Side-chain swaps in a nanobody designed against FliT

The target is the flagellar protein FliT from Aeromonadaceae: MTPLDELSELDTRLLAALQQPDSLEPGWLDQQLARRAALLARVIEQAQVSAEQASELVARSRRVKEAAEQTRQWFADRLARMQKGRRSVKAYQNIKRNQE

The starting binder is a nanobody (VHH) of 125 residues: QVQLVESGGGSVQAGGSLRLSCAASGKTGSPYVFGWFRQAPGKEREGVAALNAILETTYYADSVKGRFTVSLDNAKNTVYLQMNSLKPEDTALYYCAARKNLYARELGEDDYDYWGQGTQVTVSA

Co-folded model of the target and the binder:
């Protein structure tokens, strides 16, 4: 199996997993992107891709980059909502306690 | 920063087919989620189909599943809506729309940022 084939398989799994980001652990995405960077470096080192393959890889890499950026934002938004919820509950509990 | 222009509308008898086109121009280097919406006379605009060009997924309203197919030609930056087995109730002004947000609702009108001017589809009994 070539590094180009491995990279394509990784991207397929990555993009499919990003359809359901709520099932992913924090840090999973960064691990996949690190693996992707290593595979891409091997593909470049071997320099055995056609112009058509290179064009497809560039287009797919743009999709992966955009998906990764938005997934990080999705995680950040999720974390912010969890922290806001905890603060709201604490504030309500403090108000109720002070009224007793 | 993207402009959308619909074309391909027209009149057809029930059971017929039409293909709508949505040409995208401007800042098209980033991938988008594309949507098709329609508005019949006297009704609110409703979502018909969506194509997530980032994740390569599609979504269809129940009323058009199996009859309509959305697709993208990346080389032409053009989104298509193939409409088969058309019915009189498909008569509407059809709009193409785009958004960058990956995780918004597929057919949530308020989540789409860029809109075309629409193309008329008329299906006679």
């Amino acid at each position: 199996m070539t590094p180009l084939d491995e990279l394509s398989e990784l991207d397929t799994r990555l993009l499919a997993a990003l359809q359901q980001p709520d099932s992913l652990e924090p840090g999973w995405l960064d691990q996949q992107l690190a693996r992707r960077a290593a595979l891409l470096a091997r593909v470049i080192e071997q320099a055995q891709v056609s112009a058509e393959q290179a064009s497809e890889l560039v287009a797919r890499s743009r999709r992966v980059k955009e998906a990764a950026e938005q997934t990080r934002q999705w995680f950040a938004d999720r974390l912010a909502r969890m922290q806001k919820g905890r603060r709201s509950v604490k504030a309500y509990q403090n108000i109720k306690r002070n009224q007793e | 920063q993207v402009q959308l222009v619909e074309s391909g509308g027209g009149s057809v008898q029930a059971g017929g087919s039409l293909r709508l086109s949505c040409a995208a121009s401007g800042k098209t280097g980033s991938p988008y989620v594309f949507g098709w919406f329609r508005q019949a006379p006297g009704k609110e605009r409703e979502g018909v189909a969506a194509l997530n060009a980032i994740l390569e997924t599609t979504y269809y309203a129940d009323s058009v599943k199996g009859r309509f197919t959305v697709s993208l030609d990346n080389a032409k930056n053009t989104v298509y809506l193939q409409m088969n087995s058309l019915k009189p109730e498909d008569t509407a002004l059809y709009y193409c729309a785009a958004r960058k947000n990956l995780y918004a609702r597929e057919l949530g009108e308020d989540d789409y940022d860029y809109w075309g001017q629409g193309t008329q589809v008329t299906v006679s009994a």

Residues are numbered sequentially along each chain, without an antibody numbering scheme. The site on FliT comprises two helical stretches, one carrying Leu15, Leu18, Gln19 and Pro21, the other Arg63, Glu66, Ala67, Gln70, Thr71 and Trp74. The binder meets it with all three of its variable loops, CDR1, CDR2 and CDR3. Every structure and binding effect described here is computed rather than measured. Each mutant carries swaps in the binder and is compared with the parent sequence, the best design up to that point.

Asparagine in place of Pro31, with threonine in place of Leu102, is evaluated for binding, and the prediction is strongly unfavorable. In the parent, Pro31 of CDR1 rests on the target's Arg63 and Glu66, while Leu102 of CDR3 lies against its Ala67 and Gln70. The mutant has no reliable bound structure. Both swaps replace nonpolar surface with polar groups, and their effects cannot be separated.

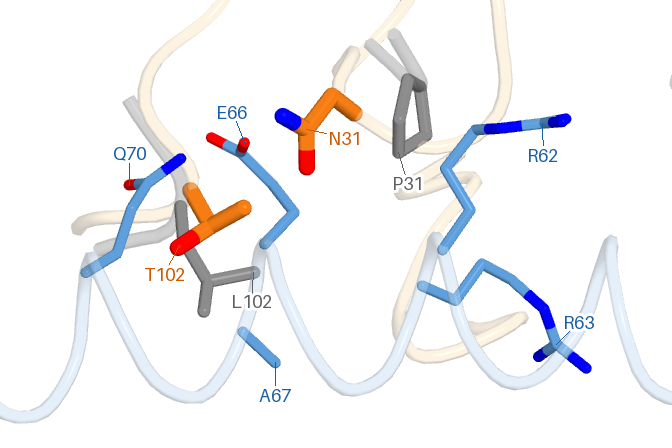
Asn31 and Thr102 overlaid on the parent's pose near target Arg63, Glu66, Ala67 and Gln70, with old side chains in gray, new ones in orange and target residues in blue. Throughout, dashed lines are the polar contacts of just the one model drawn; the text follows the consensus of the predictions, so the two can differ.

With proline in place of Ile54, the binder is predicted to hold the target far less firmly. Ile54 of CDR2 packs against the target's Glu66 and Ala67, whereas the mutant finds no convincing placement. Proline restricts the backbone and removes its amide hydrogen, which may distort the loop.

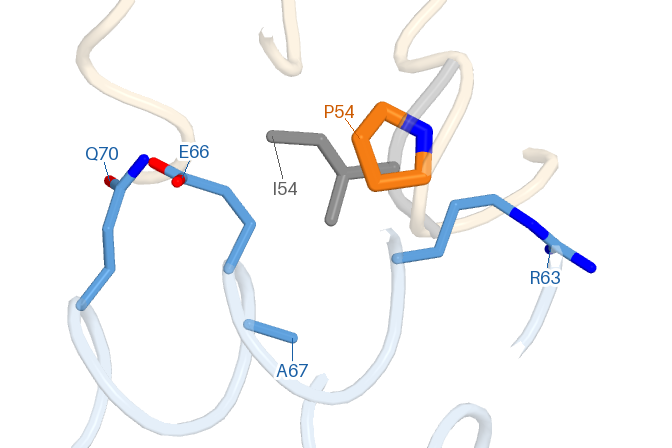
Proline in place of Ile54, overlaid on the parent's pose near target Arg63, Glu66 and Ala67.

With phenylalanine in place of Leu55 and glutamate in place of Tyr103, modelled binding is greatly reduced. Leu55 of CDR2 contacts the target's Leu18 and Gln19. Tyr103 of CDR3 lies against the target's Pro21, Thr71 and Trp74 and forms hydrogen bonds with Thr71 and the Leu18 backbone. No dependable pose remains. A charge in this largely nonpolar patch is a plausible cause, though the pair does not isolate it.

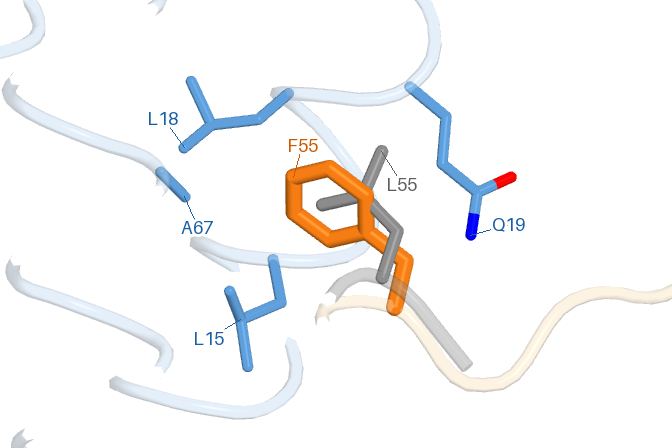
Phenylalanine in place of Leu55, overlaid on the parent's pose near target Leu15, Leu18 and Gln19.

For the mutant with phenylalanine in place of Ile54, predicted affinity falls far below the parent's. The isoleucine's fit against the target's Glu66 and Ala67 gives way to an uncertain complex. Both side chains are hydrophobic, so the ring's size or shape is the likelier difficulty.

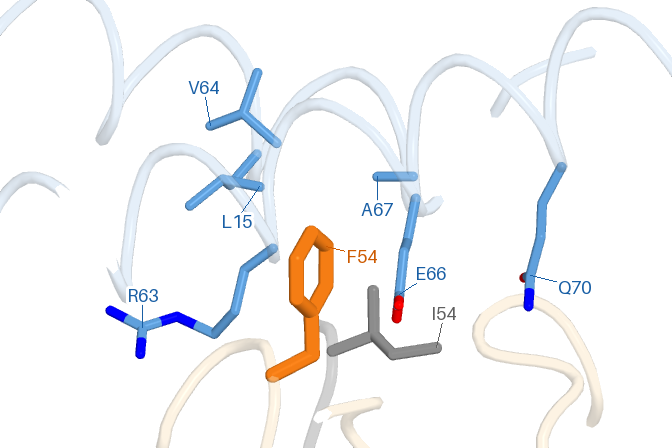
Phenylalanine in place of Ile54, near target Arg63, Glu66 and Ala67.

Aspartate in place of Asn101, with tyrosine in place of Leu102, receives a strongly unfavorable prediction. In the parent's CDR3, Asn101 only grazes the target's Gln70, while Leu102 packs on that residue and hydrogen-bonds to it through its backbone. The mutant cannot be placed with confidence. The added charge, the bulkier ring or both could be responsible.

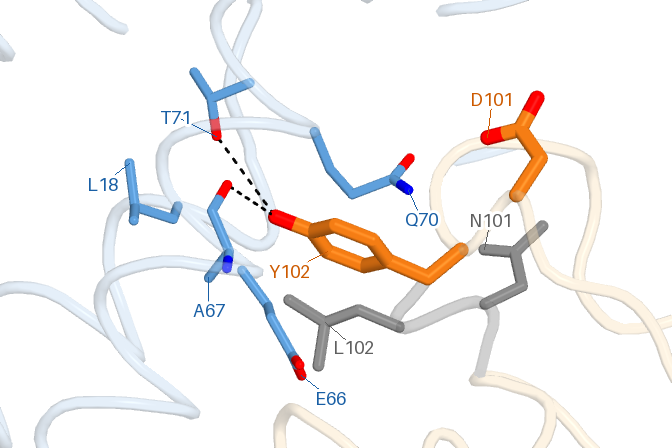
Asp101 and Tyr102 in place of asparagine and leucine, near target Glu66, Ala67 and Gln70.

With isoleucine in place of Leu102, the binder is expected to hold the target more firmly. Isoleucine keeps the packing on the target's Ala67 and Gln70 and the backbone hydrogen bond to Gln70, and the binder's Ile54 gains a backbone hydrogen bond to the target's Arg63. Branching nearer the backbone may seat the loops better without changing volume. This mutant becomes the parent sequence.

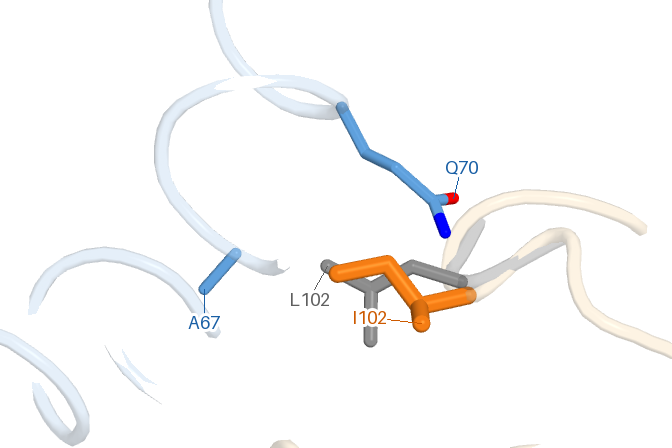
Isoleucine in place of Leu102, beside target Ala67 and Gln70.

With valine in place of Leu55, computed binding is sharply reduced. In the current parent, Leu55 packs on the target's Leu18 and Gln19 and makes a backbone hydrogen bond to Gln19. The mutant has no trustworthy pose, perhaps because valine is too short to reach this helix.

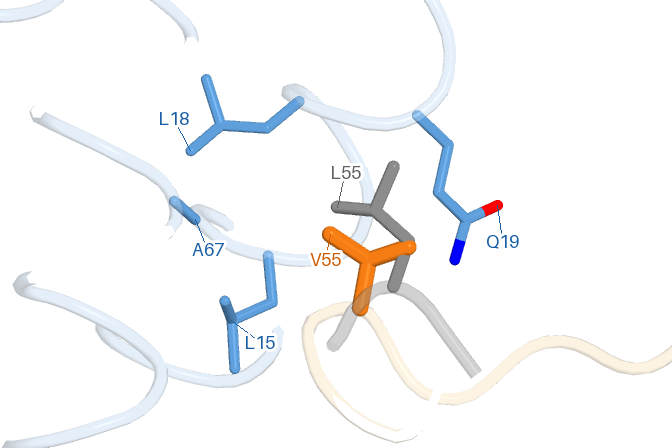
Valine in place of Leu55, near target Leu15, Leu18 and Gln19.

For asparagine in place of Ile102 together with tryptophan in place of Tyr103, predicted affinity drops steeply. The parent's pair covers the target's Pro21, Ala67, Gln70, Thr71 and Trp74, but the mutant's placement is unresolved. Asparagine brings polarity to a packing position and tryptophan may be too large, so neither can be blamed alone.

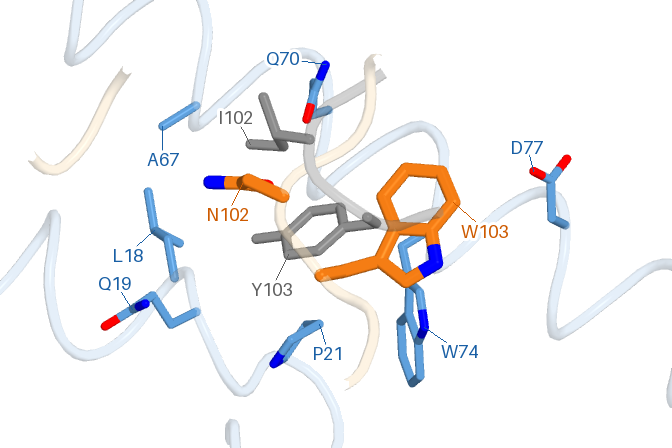
Asn102 and Trp103 in place of isoleucine and tyrosine, near target Pro21, Ala67, Gln70 and Trp74.

Valine in place of Ile54 is assessed next, and the prediction is about neutral. Valine still touches the target's Ala67 but loses the packing and backbone hydrogen bond with its Arg63. The binder's Pro31 now packs on that arginine, which may compensate. A compact, branched side chain appears sufficient here, and the parent keeps Ile54.

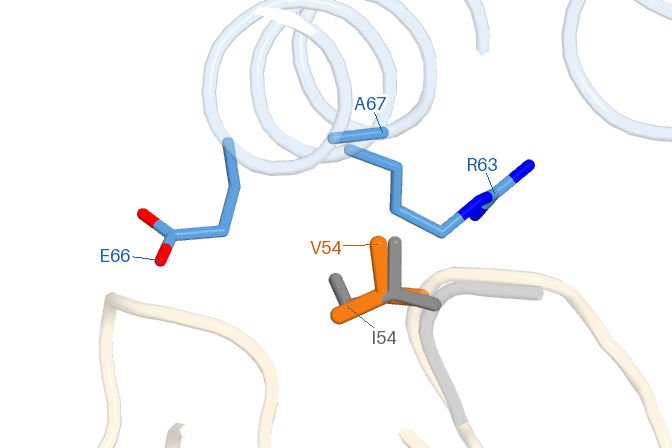
Valine in place of Ile54, near target Arg63, Glu66 and Ala67.

With phenylalanine in place of both Tyr32 and Tyr103, the binder is predicted to hold the target less firmly. Tyr32 of CDR1 packs on the target's Glu66 and hydrogen-bonds to it, whereas Phe32 makes no lasting contact. Phe103 retains the ring packing but loses the hydrogen bonds to the target's Leu18 and Thr71. Either missing hydroxyl could account for the decline.

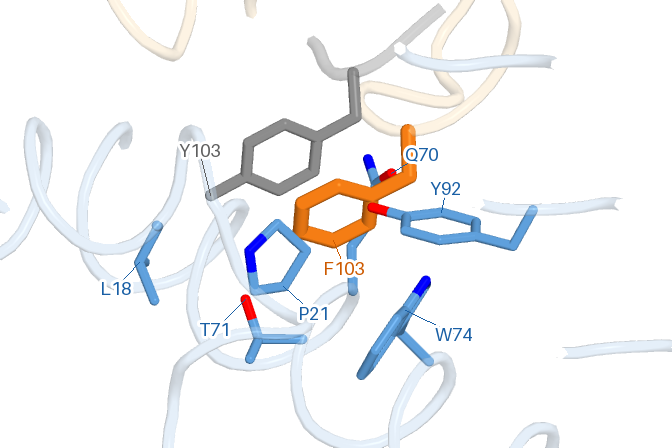
Phenylalanine in place of Tyr103, among target Leu18, Pro21, Thr71 and Trp74.

With methionine in place of Tyr103, modelled binding is much reduced. The tyrosine spans the target's Pro21, Gln70, Thr71 and Trp74, and no credible complex emerges without it. Methionine is hydrophobic but flexible, and probably cannot reproduce the broad, flat face of a ring.

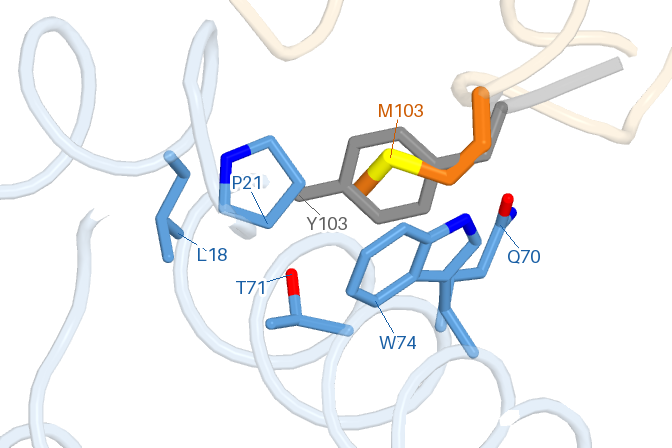
Methionine in place of Tyr103, near target Pro21, Gln70, Thr71 and Trp74.

For histidine in place of Tyr32 with phenylalanine in place of Tyr103, predicted affinity rises above the parent's. His32 preserves the packing and hydrogen bond with the target's Glu66, and Phe103 keeps the ring contacts without the tyrosine's hydrogen bonds. This mutant differs from the double phenylalanine mutant only at position 32, so histidine is preferred to phenylalanine there, probably because it can donate a hydrogen bond to the glutamate. The hydroxyl at 103 appears dispensable, although which swap supplies the gain over the parent is unknown. Both are carried forward.

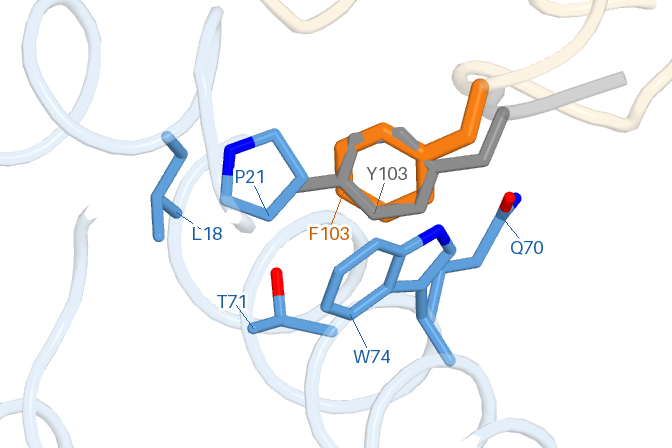
Phenylalanine in place of Tyr103, beside target Pro21, Gln70, Thr71 and Trp74.

Aspartate in place of Leu55 is evaluated, and the predicted effect is strongly unfavorable. Leucine packs on the target's Leu18 and Gln19, while the mutant lacks a well-defined pose. Burying a short, charged side chain against a leucine would probably cost hydration and return little.

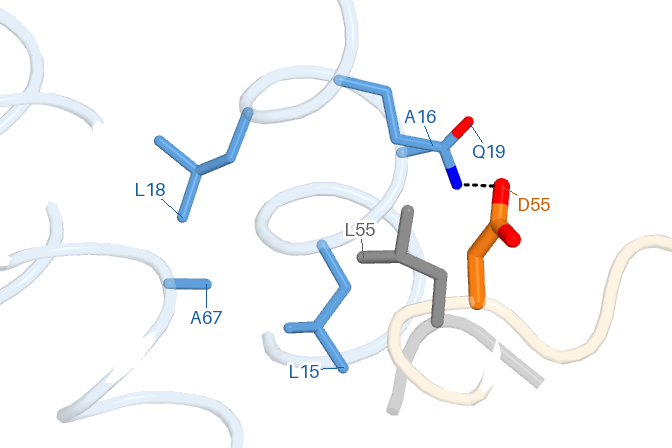
Aspartate in place of Leu55, near target Leu15, Leu18 and Gln19.

With phenylalanine in place of Leu55, the binder is expected to hold the target more firmly. The ring keeps the contacts with the target's Leu18 and Gln19 and extends to its Leu15, although the binder's Thr57 no longer touches Gln19. Wider hydrophobic coverage is the likely benefit. This also suggests that glutamate at 103 caused the earlier loss in the mutant containing Phe55, though the parent has since changed. Phe55 joins the parent sequence.

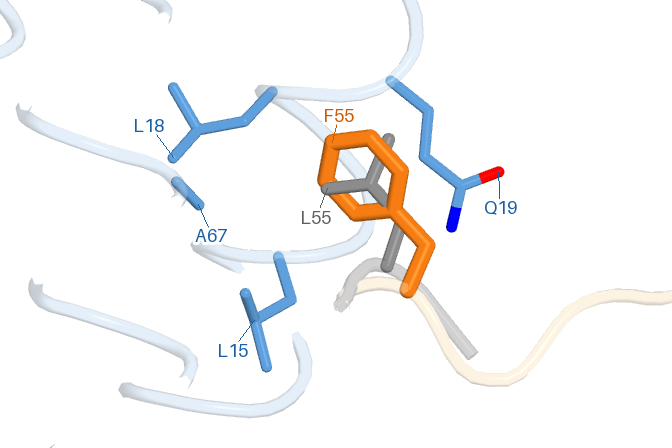
Phenylalanine in place of Leu55, beside target Leu15, Leu18 and Gln19.

With leucine in place of Phe55 and valine in place of Ile102, computed binding is greatly reduced. The parent's contacts with the target's Leu15, Leu18, Gln19, Ala67 and Gln70 give way to an unreliable pose. Leucine merely restores the previous parent, which was placed on the target, so the loss of the pose points to valine. It may be too small to cover the target's Ala67 and Gln70.

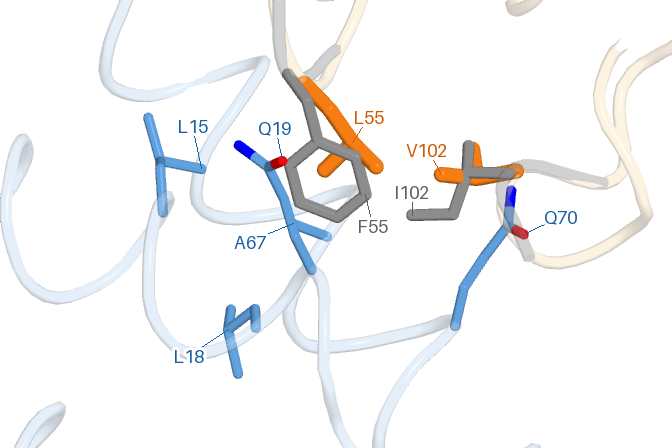
Leu55 and Val102 overlaid on the parent's pose near target Leu15, Leu18, Gln19, Ala67 and Gln70.

For serine in place of Lys100 with valine in place of Phe103, predicted affinity decreases. Ser100 in CDR3 keeps the backbone hydrogen bond to the target's Gln70. Val103 touches only the target's Pro21, giving up Gln70, Thr71 and Trp74, while the binder's Phe55 gains contact with target Ala67. The lost ring packing is the likelier cause, but the serine is not tested alone.

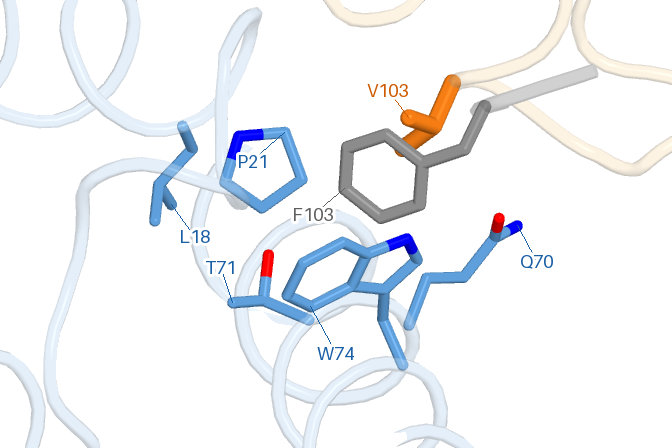
Valine in place of Phe103, near target Pro21, Gln70, Thr71 and Trp74.

Proline in place of Phe103 draws a strongly unfavorable prediction. The parent's ring lies against the target's Pro21, Gln70, Thr71 and Trp74, whereas the mutant has no secure placement. Proline offers much less surface and may also bend CDR3 beside its backbone hydrogen bonds.

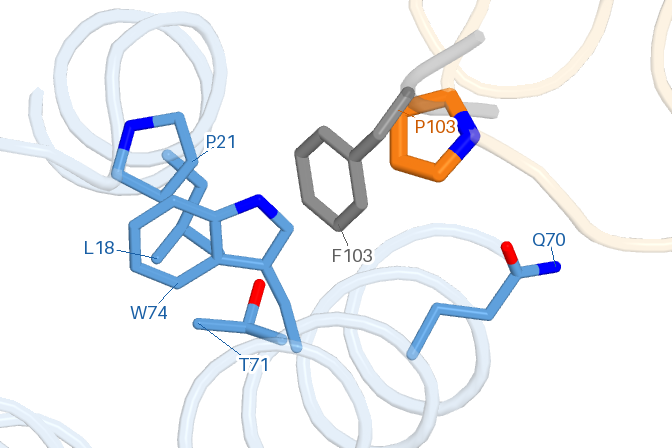
Proline in place of Phe103, overlaid on the parent's pose near target Pro21, Gln70, Thr71 and Trp74.

With arginine in place of Ile102, the binder is predicted to hold the target far less firmly. Isoleucine fits against the target's Ala67 and Gln70, and the mutant yields no convincing complex. A long, charged side chain seems ill suited to this close, uncharged contact.

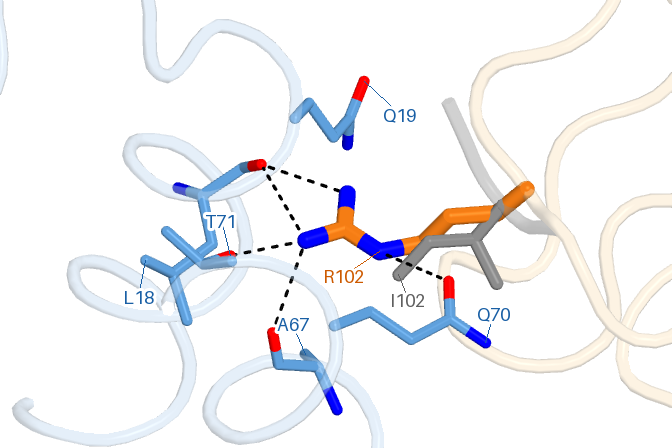
Arginine in place of Ile102, near target Ala67, Gln70 and Thr71.

The best design overall carries His32, Phe55, Ile102 and Phe103. It has a confidently modelled interface and is predicted to bind far better than the starting nanobody. Its sequence is: QVQLVESGGGSVQAGGSLRLSCAASGKTGSPHVFGWFRQAPGKEREGVAALNAIFETTYYADSVKGRFTVSLDNAKNTVYLQMNSLKPEDTALYYCAARKNIFARELGEDDYDYWGQGTQVTVSA

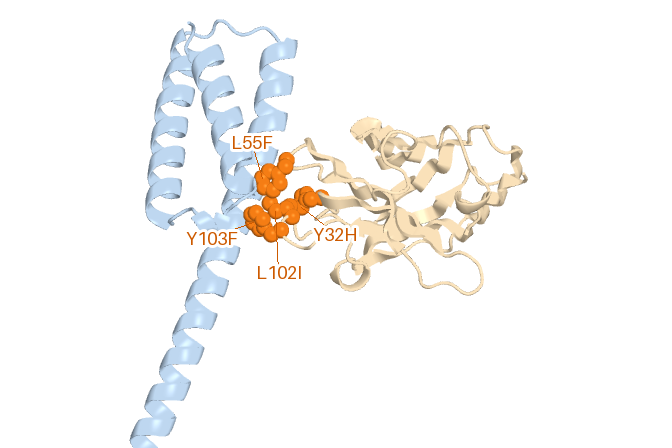
The final complex, with the target in pale blue, the binder in pale orange and the side chains that differ from the start as orange spheres.

Against this face of FliT, the predictions favor hydrophobic side chains of closely matched size. Binder position 55 does best with phenylalanine across the target's Leu15, Leu18 and Gln19. Position 102 prefers isoleucine on the target's Ala67 and Gln70, and position 103 a phenylalanine or tyrosine ring against its Pro21, Gln70, Thr71 and Trp74. Position 54 accepts isoleucine or valine over the target's Ala67. Among polar contacts, the predictions favor a hydrogen-bond donor such as histidine at 32, facing the target's Glu66. The best design also retains a salt bridge from its Glu56 to the target's Arg63, and backbone hydrogen bonds from position 54 to Arg63 and from 100 and 102 to Gln70. The predictions argue against charge at 55 or 102, shorter side chains at either, proline or a bulky ring at 54, and any loss of the aromatic ring at 103.